Shaping a Minibinder for an ASCH Domain Protein

The target was an ASCH domain-containing protein from Actinomycetes, possibly a single domain of a longer chain. Its binding site spanned strands, helices and loops, mixing nonpolar side chains with charged ones.

Target sequence: MTERRINIRKPYFDLIKNGVKTVEVRVGYPGMRKIAAGQVLVFRSGDESCRTEVVKVVEYPSFEAMADAEDIAAIGGDMGRGELLAACRDIYPPEKEALGVLAIHLRRPTT

Starting design, a 65-residue minibinder: SRAEARRIMRSLWNKHKNEIAKQLKLSVKAAERDARGLDRFDVFKDPEKAKKLTASEIVELIEFQ

Backbone model:
């Protein structure tokens, strides 16, 4: 079990670090699909980092299916559903969404 | 420099674009969109290291950015 470094934009990094964001959303690139429960993910934003552990990964066929099933606040804090979907679609256009939507559930190590 | 980083990334893209797109399971056009911003990463501050990036390493940068 090795550490995996993953970059994230500052606002979402802060939400992970403060414990609000416990679900990270990615698309199903082949390398991303290797992330599984027990994997340590080290999120990076500039010079900052935050160590997390993957609890589980849930796959959805679309961002809409994910938004219906997941706690939106756990993904984006104050974001509403429409704002979250717009943000996801801005990052990941339809061809990338078609790879599969991965909801990566995280916890902060207590120790 | 930023200009040098852009030239290096363009060269890497031209050399590896088909393999990068294949590994990502994307069209070349979609993968190109992902590659455009990569020259801003720290590895490109070291031109000698950047020039040695393989297709698989570029794919990893794209996937985990």
């Amino acid at each position: 079990m090795t550490e995996r470094r993953i970059n994230i934009r500052k606002p979402y990094f802060d939400l992970i670090k403060n414990g609000v964001k416990t679900v990270e959303v990615r698309v199903g690139y082949p390398g991303m699909r290797k992330i599984a429960a027990g994997q340590v993910l080290v999120f990076r934003s500039g010079d900052e980092s935050c160590r997390t552990e993957v609890v589980k990964v849930v796959e959805y066929p679309s961002f809409e299916a994910m938004a219906d099933a997941e706690d939106i606040a756990a993904i984006g804090g104050d974001m509403g559903r429409g704002e979250l979907l717009a943000a996801c679609r801005d990052i990941y256009p339809p061809e990338k969404e078609a790879l599969g939507v991965l909801a990566i559930h995280l916890r902060r190590p207590t120790t | 420099s930023r200009a040098e980083a852009r030239r290096i990334m363009r060269s890497l893209w031209n050399k590896h674009k088909n393999e990068i797109a294949k590994q990502l399971k994307l069209s070349v056009k979609a993968a190109e969109r992902d590659a455009r911003g990569l020259d801003r990463f720290d590895v490109f501050k070291d031109p000698e290291k950047a020039k040695k990036l393989t297709a698989s390493e570029i794919v990893e940068l794209i996937e985990f950015q």

On the target, strands supplied Arg4, Arg5, Ile6, Asn7 and Arg26 to the site, and loops supplied Tyr29 and Ile35. Helices contributed Pro30, Gly31 and Met32, along with Glu95, Lys96 and Leu99. Every structure and outcome here was a computer model's prediction, not a laboratory measurement. A script chose the mutations, all in the binder, and each mutant was made from and compared with the best design so far, called the incumbent.

The first mutant changed glutamate 63 to methionine in helix 4. The glutamate had rested against the target's Tyr29 and Gly31 and hydrogen-bonded to the Gly31 backbone. The mutant ranked about level with the starting design, which remained the incumbent. Methionine gave up that bond but added contact with target Met32, and its backbone bonded to target Arg26 in place of the binder's Gln65. The gains and losses may have cancelled.

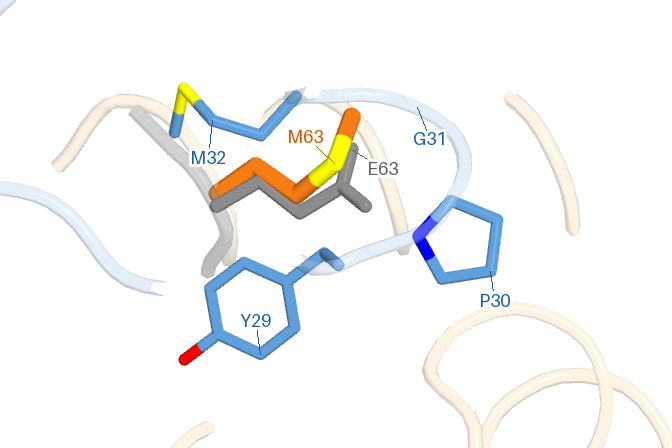
Glutamate 63 to methionine, with the old side chain gray, the new one orange, and target Tyr29, Pro30, Gly31 and Met32 blue. In every panel, a dashed line is a polar contact in that particular model; the text follows the consensus of the predictions, so the two can differ.

Next came leucine 26 to isoleucine, at a loop position lying against the target's Glu95, Lys96 and Leu99. This mutation was predicted to boost binding and was carried forward. Isoleucine kept those neighbors and also reached target Tyr29. Since the two side chains are equal in size, the benefit probably came from shape, with a branch nearer the backbone suiting this surface.

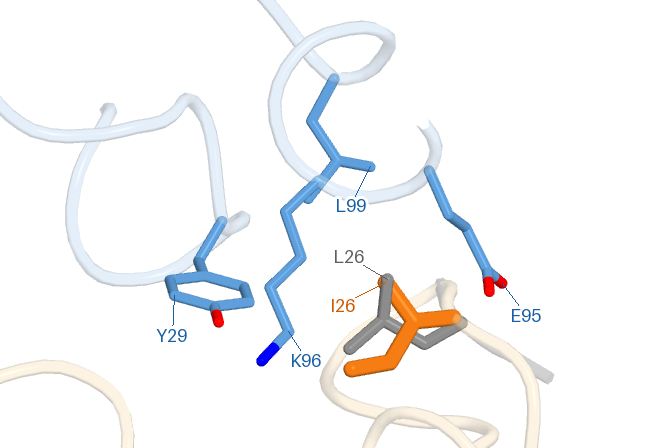
Leucine 26 to isoleucine, among target Tyr29, Glu95, Lys96 and Leu99.

In the same loop, lysine 25 to arginine altered a residue that leaned on the target's Pro30. The ranking hardly moved, and the incumbent stayed. Arginine met the same proline, so one long, positive side chain apparently served as well as the other.

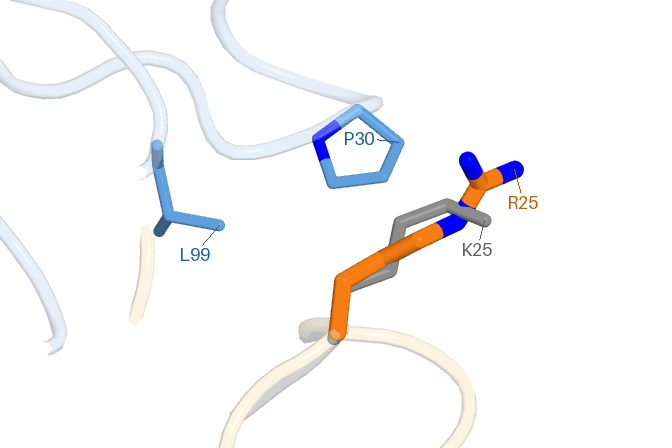
Lysine 25 to arginine, with target Pro30 and Leu99.

A double mutant combined aspartate 34 to tyrosine with glutamate 63 to glutamine. In helix 2, Asp34 had formed a hydrogen bond to target Tyr29 and a salt bridge to target Lys96, while Glu63 had engaged target Tyr29 and Gly31. The pair scored far below the incumbent and was discarded. No reliable bound arrangement emerged, so new contacts could not be read. Removing two negative charges beside a site rich in basic residues was a plausible cause, as was the bulk of tyrosine.

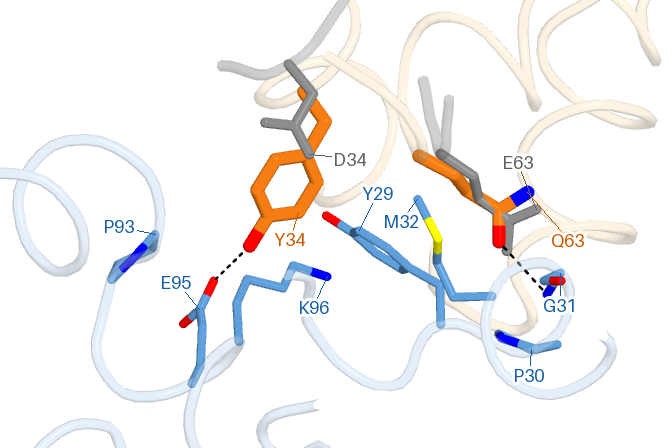
Aspartate 34 to tyrosine and glutamate 63 to glutamine, with target residues including Tyr29, Gly31 and Lys96.

Lysine 25 to glycine was then paired with phenylalanine 64 to serine. The lysine had touched target Pro30. The phenylalanine, in helix 4, had nestled among the target's Arg4, Ile6, Gly31, Met32 and Ile35, its backbone hydrogen-bonded to that of target Asn7. This mutant ranked lower and was set aside. Serine preserved backbone bonding to Asn7 but none of the ring's packing, and glycine only grazed target Leu99. The salt bridge to target Arg4 also passed from the binder's Glu60 to Glu63. Emptying a largely nonpolar pocket probably hurt, although a more flexible loop could have contributed.

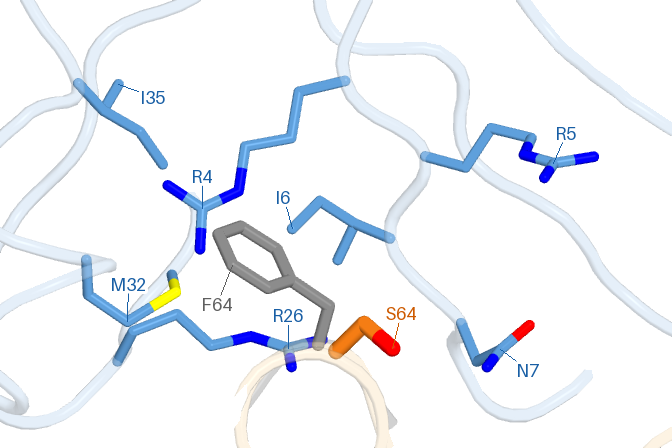
Phenylalanine 64 to serine, with target residues including Arg4, Ile6, Asn7, Met32 and Ile35.

Another mutant changed glutamate 60 to tyrosine and glutamate 63 to glutamine, both in helix 4. Glu60 had formed the salt bridge with target Arg4, and Glu63 had lain against target Tyr29 and Gly31. Together the mutations were predicted to diminish binding greatly, and neither was kept. Tyrosine merely brushed the target's Arg4 and Arg5, while glutamine retained the Tyr29 contact and the bond to the Gly31 backbone. Lost charge pairing was a likely reason, though the two effects could not be separated.

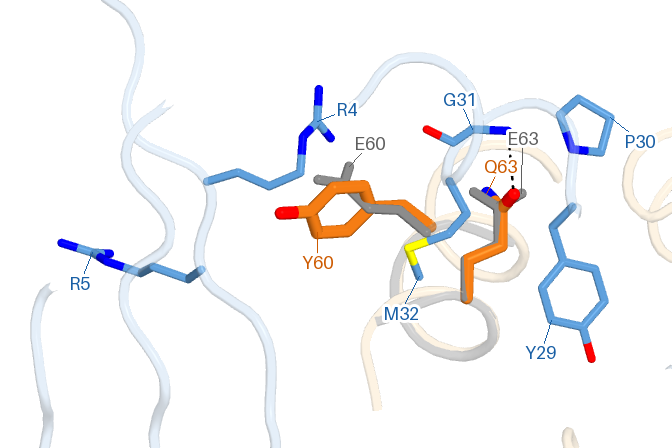
Glutamate 60 to tyrosine and glutamate 63 to glutamine, with target residues including Arg4, Arg5, Tyr29 and Gly31.

Leucine 24 to methionine came together with phenylalanine 64 to glutamine. The leucine, in helix 1, had pressed against target Tyr29, and the phenylalanine had filled the pocket around target Ile6, Met32 and Ile35. The mutant scored below the incumbent and was dropped. Methionine still met Tyr29. Glutamine kept the backbone bond to target Asn7 but lay against target Arg5 instead of the pocket. Elsewhere, binder Ile26 lost contact with target Glu95, and binder Glu63 replaced Glu60 as the partner of target Arg4. As with serine, a backbone bond seemed insufficient without the ring, although the second mutation again clouded the comparison.

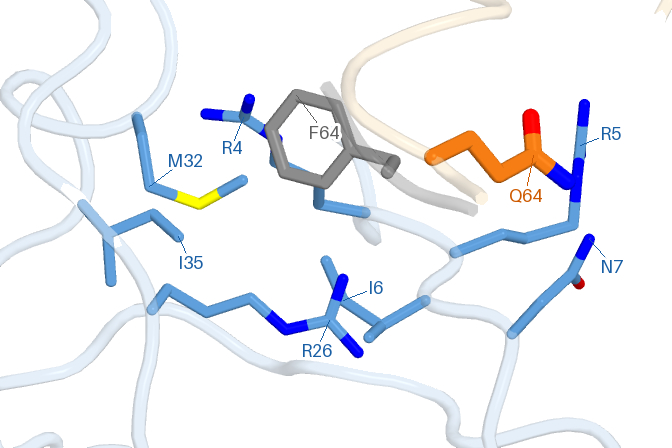
Phenylalanine 64 to glutamine, with target residues including Arg5, Ile6, Asn7, Met32 and Ile35.

Helix 1 next received glutamine 23 to phenylalanine and leucine 24 to phenylalanine. Gln23 had only skimmed target Pro30, whereas Leu24 had sat against target Tyr29. This design ranked far lower, leaving the incumbent in place. It could not be positioned on the target with confidence. Two adjacent rings may have been too bulky, but there were no dependable contacts to confirm this.

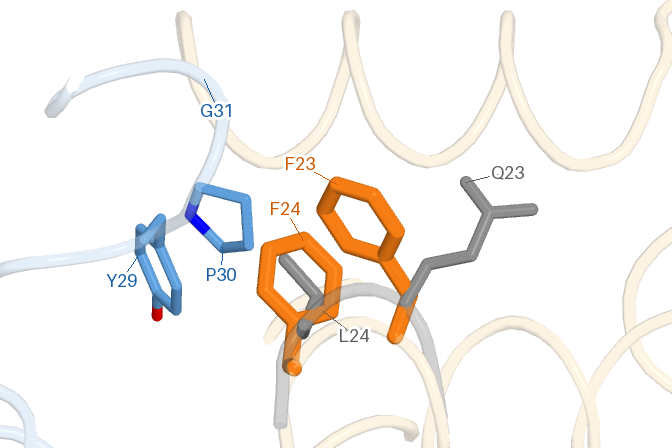
Glutamine 23 to phenylalanine and leucine 24 to phenylalanine, near target Tyr29, Pro30 and Gly31.

Lysine 25 to arginine returned, now with alanine 30 to valine in helix 2. In the incumbent, the lysine rested on target Pro30 and the alanine scarcely reached target Glu95 and Lys96. The mutant scored above the incumbent and replaced it, carrying both mutations forward. Arginine kept the proline contact, while valine settled against Glu95 and Lys96. Because arginine alone had made little difference, valine was the likely source of the gain. Charged side chains have nonpolar stems, and valine's extra methyl groups probably filled a gap beside them.

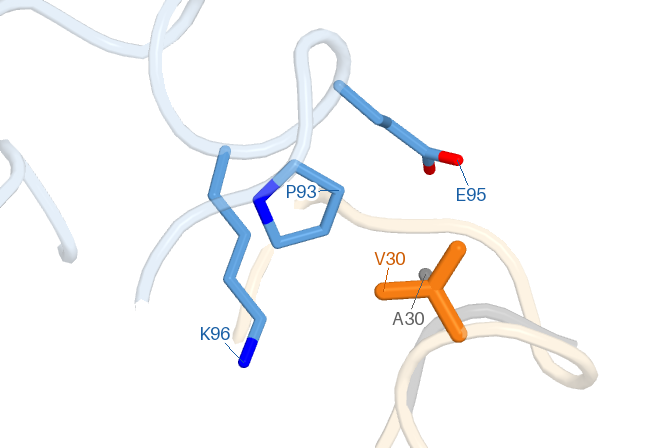
Alanine 30 to valine, beside target Pro93, Glu95 and Lys96.

Aspartate 34 to glutamine was tested alone, at the position that formed a salt bridge with target Lys96. The mutation was predicted to diminish binding sharply and was not retained. The modelled complex was too uncertain to interpret. Glutamine, like the earlier tyrosine, can form hydrogen bonds but is neutral and longer than aspartate, which suggested that this position needed the negative charge, the short reach, or both.

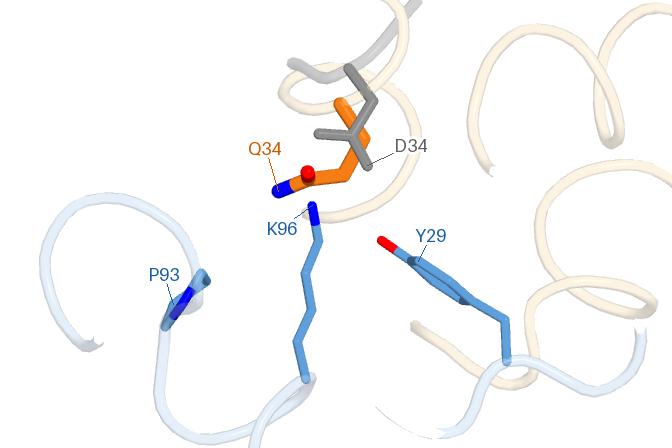
Aspartate 34 to glutamine, overlaid on the earlier design's pose, with target Tyr29, Pro93 and Lys96.

Arginine 25 to leucine revisited the loop residue lying on target Pro30. The two designs scored about the same, so arginine stayed. Leucine made the same contact, implying that the proline needed only some hydrocarbon beside it and that charge mattered little here.

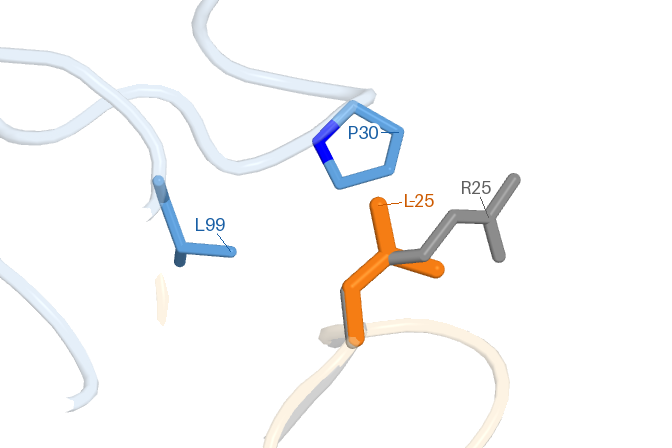
Arginine 25 to leucine, with target Pro30 and Leu99.

Glutamate 63 to glutamine was then made by itself. The glutamate had touched target Tyr29 and Gly31 and bonded to the Gly31 backbone. The mutant ranked lower and was rejected. Glutamine reproduced all of these contacts, so they did not explain the result. Perhaps the negative charge strengthened the hydrogen bond or attracted nearby target arginines. Yet neutral methionine had been tolerated, possibly because its added packing compensated.

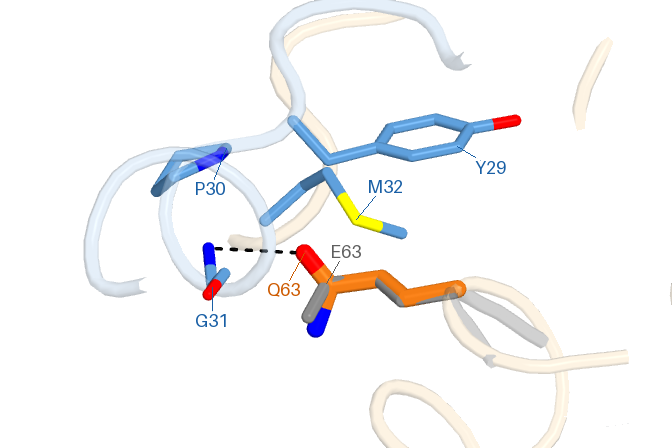
Glutamate 63 to glutamine, beside target Tyr29, Pro30, Gly31 and Met32.

The next mutant joined isoleucine 26 to tryptophan with glutamate 63 to valine. By this stage Ile26 contacted the target's Glu95, Lys96 and Leu99, and Glu63 still engaged target Tyr29 and Gly31. The combination scored far below the incumbent and was abandoned. Its placement on the target was unreliable. Tryptophan may have overfilled its space, while valine could offer neither glutamate's hydrogen bond nor methionine's reach.

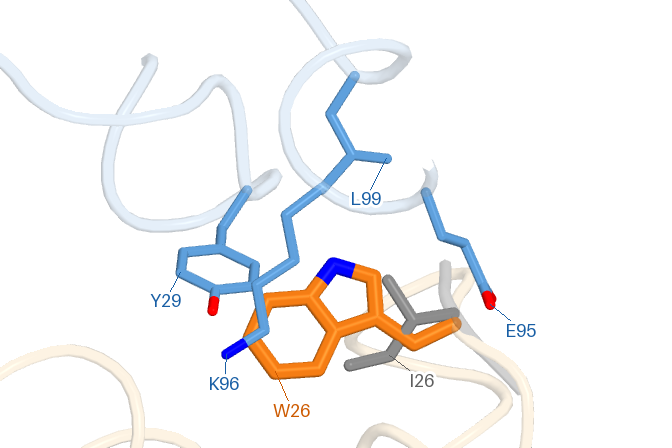
Isoleucine 26 to tryptophan, overlaid on the earlier design's pose, with target Tyr29, Glu95, Lys96 and Leu99.

Aspartate 39 to alanine was combined with glutamate 60 to aspartate. Asp39, in helix 2, had made no consistent contact with the target, and Glu60 had paired with target Arg4. This mutant ranked higher and became the incumbent. Alanine likewise found no steady partner, the shorter Asp60 preserved the salt bridge, and binder Glu63 gained a hydrogen bond to the backbone of target Met32. The shorter acid may have let helix 4 seat more favorably, but an indirect effect of alanine, which favors helices, was also possible.

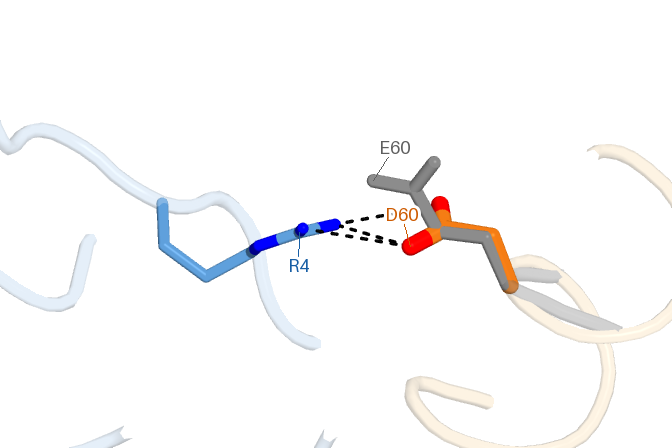
Glutamate 60 to aspartate, with target Arg4.

Leucine 24 to glutamine and arginine 25 to serine changed the neighbors that covered target Tyr29 and Pro30, respectively. A large drop in predicted binding followed, and the incumbent stood. The model found no convincing way to seat this mutant. A polar amide and a small hydroxyl side chain were probably poor partners for the two target rings.

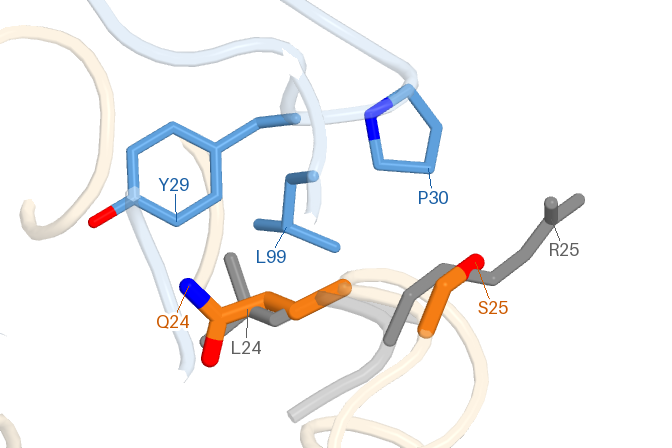
Leucine 24 to glutamine and arginine 25 to serine, with target Tyr29, Pro30 and Leu99.

Leucine 24 to alanine was paired with phenylalanine 64 to tyrosine. Leu24 had contacted target Tyr29, while Phe64 had occupied its pocket and bonded through its backbone to target Asn7. The mutant ranked far lower and was not adopted. No trustworthy complex was obtained. Alanine may have been too short to reach Tyr29, or the new hydroxyl may have been unwelcome in the nonpolar pocket.

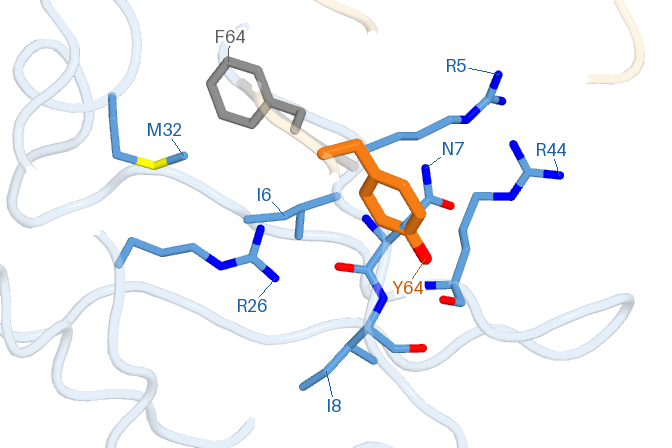
Phenylalanine 64 to tyrosine, overlaid on the earlier design's pose, with target residues including Ile6, Asn7, Arg26 and Met32.

Leucine 24 to tryptophan changed only the helix 1 residue resting on target Tyr29. It scored far below the incumbent, and leucine was retained. The bound arrangement was again uncertain. The large, rigid ring probably did not fit, which agreed with the earlier mutant carrying phenylalanine here.

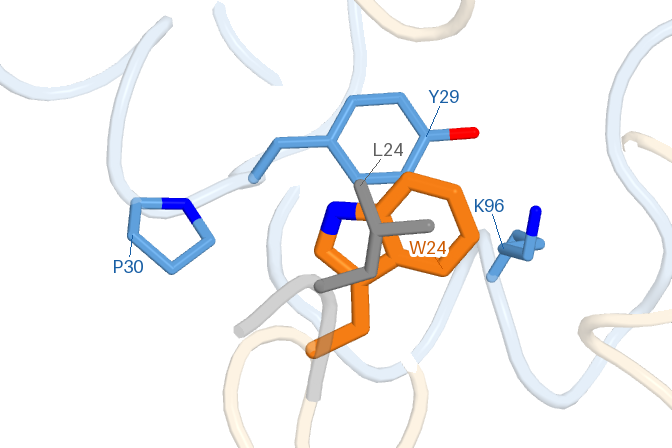
Leucine 24 to tryptophan, with target Tyr29, Pro30 and Lys96.

The best design overall therefore carried leucine 26 to isoleucine, lysine 25 to arginine, alanine 30 to valine, aspartate 39 to alanine and glutamate 60 to aspartate. It ranked far higher than the starting design, and its interface was predicted with confidence.

Final sequence: SRAEARRIMRSLWNKHKNEIAKQLRISVKVAERDARGLARFDVFKDPEKAKKLTASEIVDLIEFQ

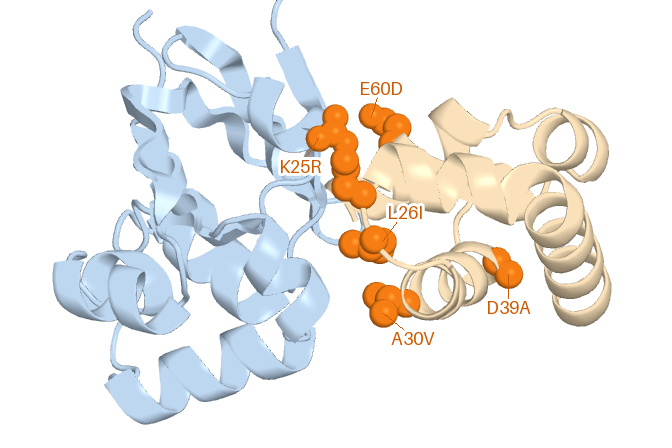
The whole final complex, with the target pale blue, the binder pale orange, and side chains that differ from the start as orange spheres.

The predictions favored a binder that combined closely fitted nonpolar side chains with well-placed acids. In one region, this meant moderately sized aliphatic residues: Leu24 against target Tyr29, Ile26 against target Glu95, Lys96 and Leu99, and Val30 against the same Glu95 and Lys96. Binder Asp34 supplied a salt bridge to that lysine, while position 25 accepted lysine, arginine or leucine over target Pro30. In the other region, the favored binder placed Phe64 among target Ile6, Met32 and Ile35, an acid at position 60 opposite target Arg4, and Glu63 against the backbone of target Gly31 and Met32, although methionine had matched glutamate in the starting design. Hydrogen bonds from binder Ser27 to target Glu95 and from binder Gln65 to target Arg26 completed the interface, but neither position was mutated.

The predictions argued against glutamine at binder positions 34 and 63 and tryptophan at 24. Less directly, through double mutants, they also disfavored losing the acid at 60, replacing the phenylalanine at 64, placing a bulky ring at 26, and making position 24 small or polar. The interface mutations that were kept were all modest adjustments of shape or length that preserved the chemical character of the side chain.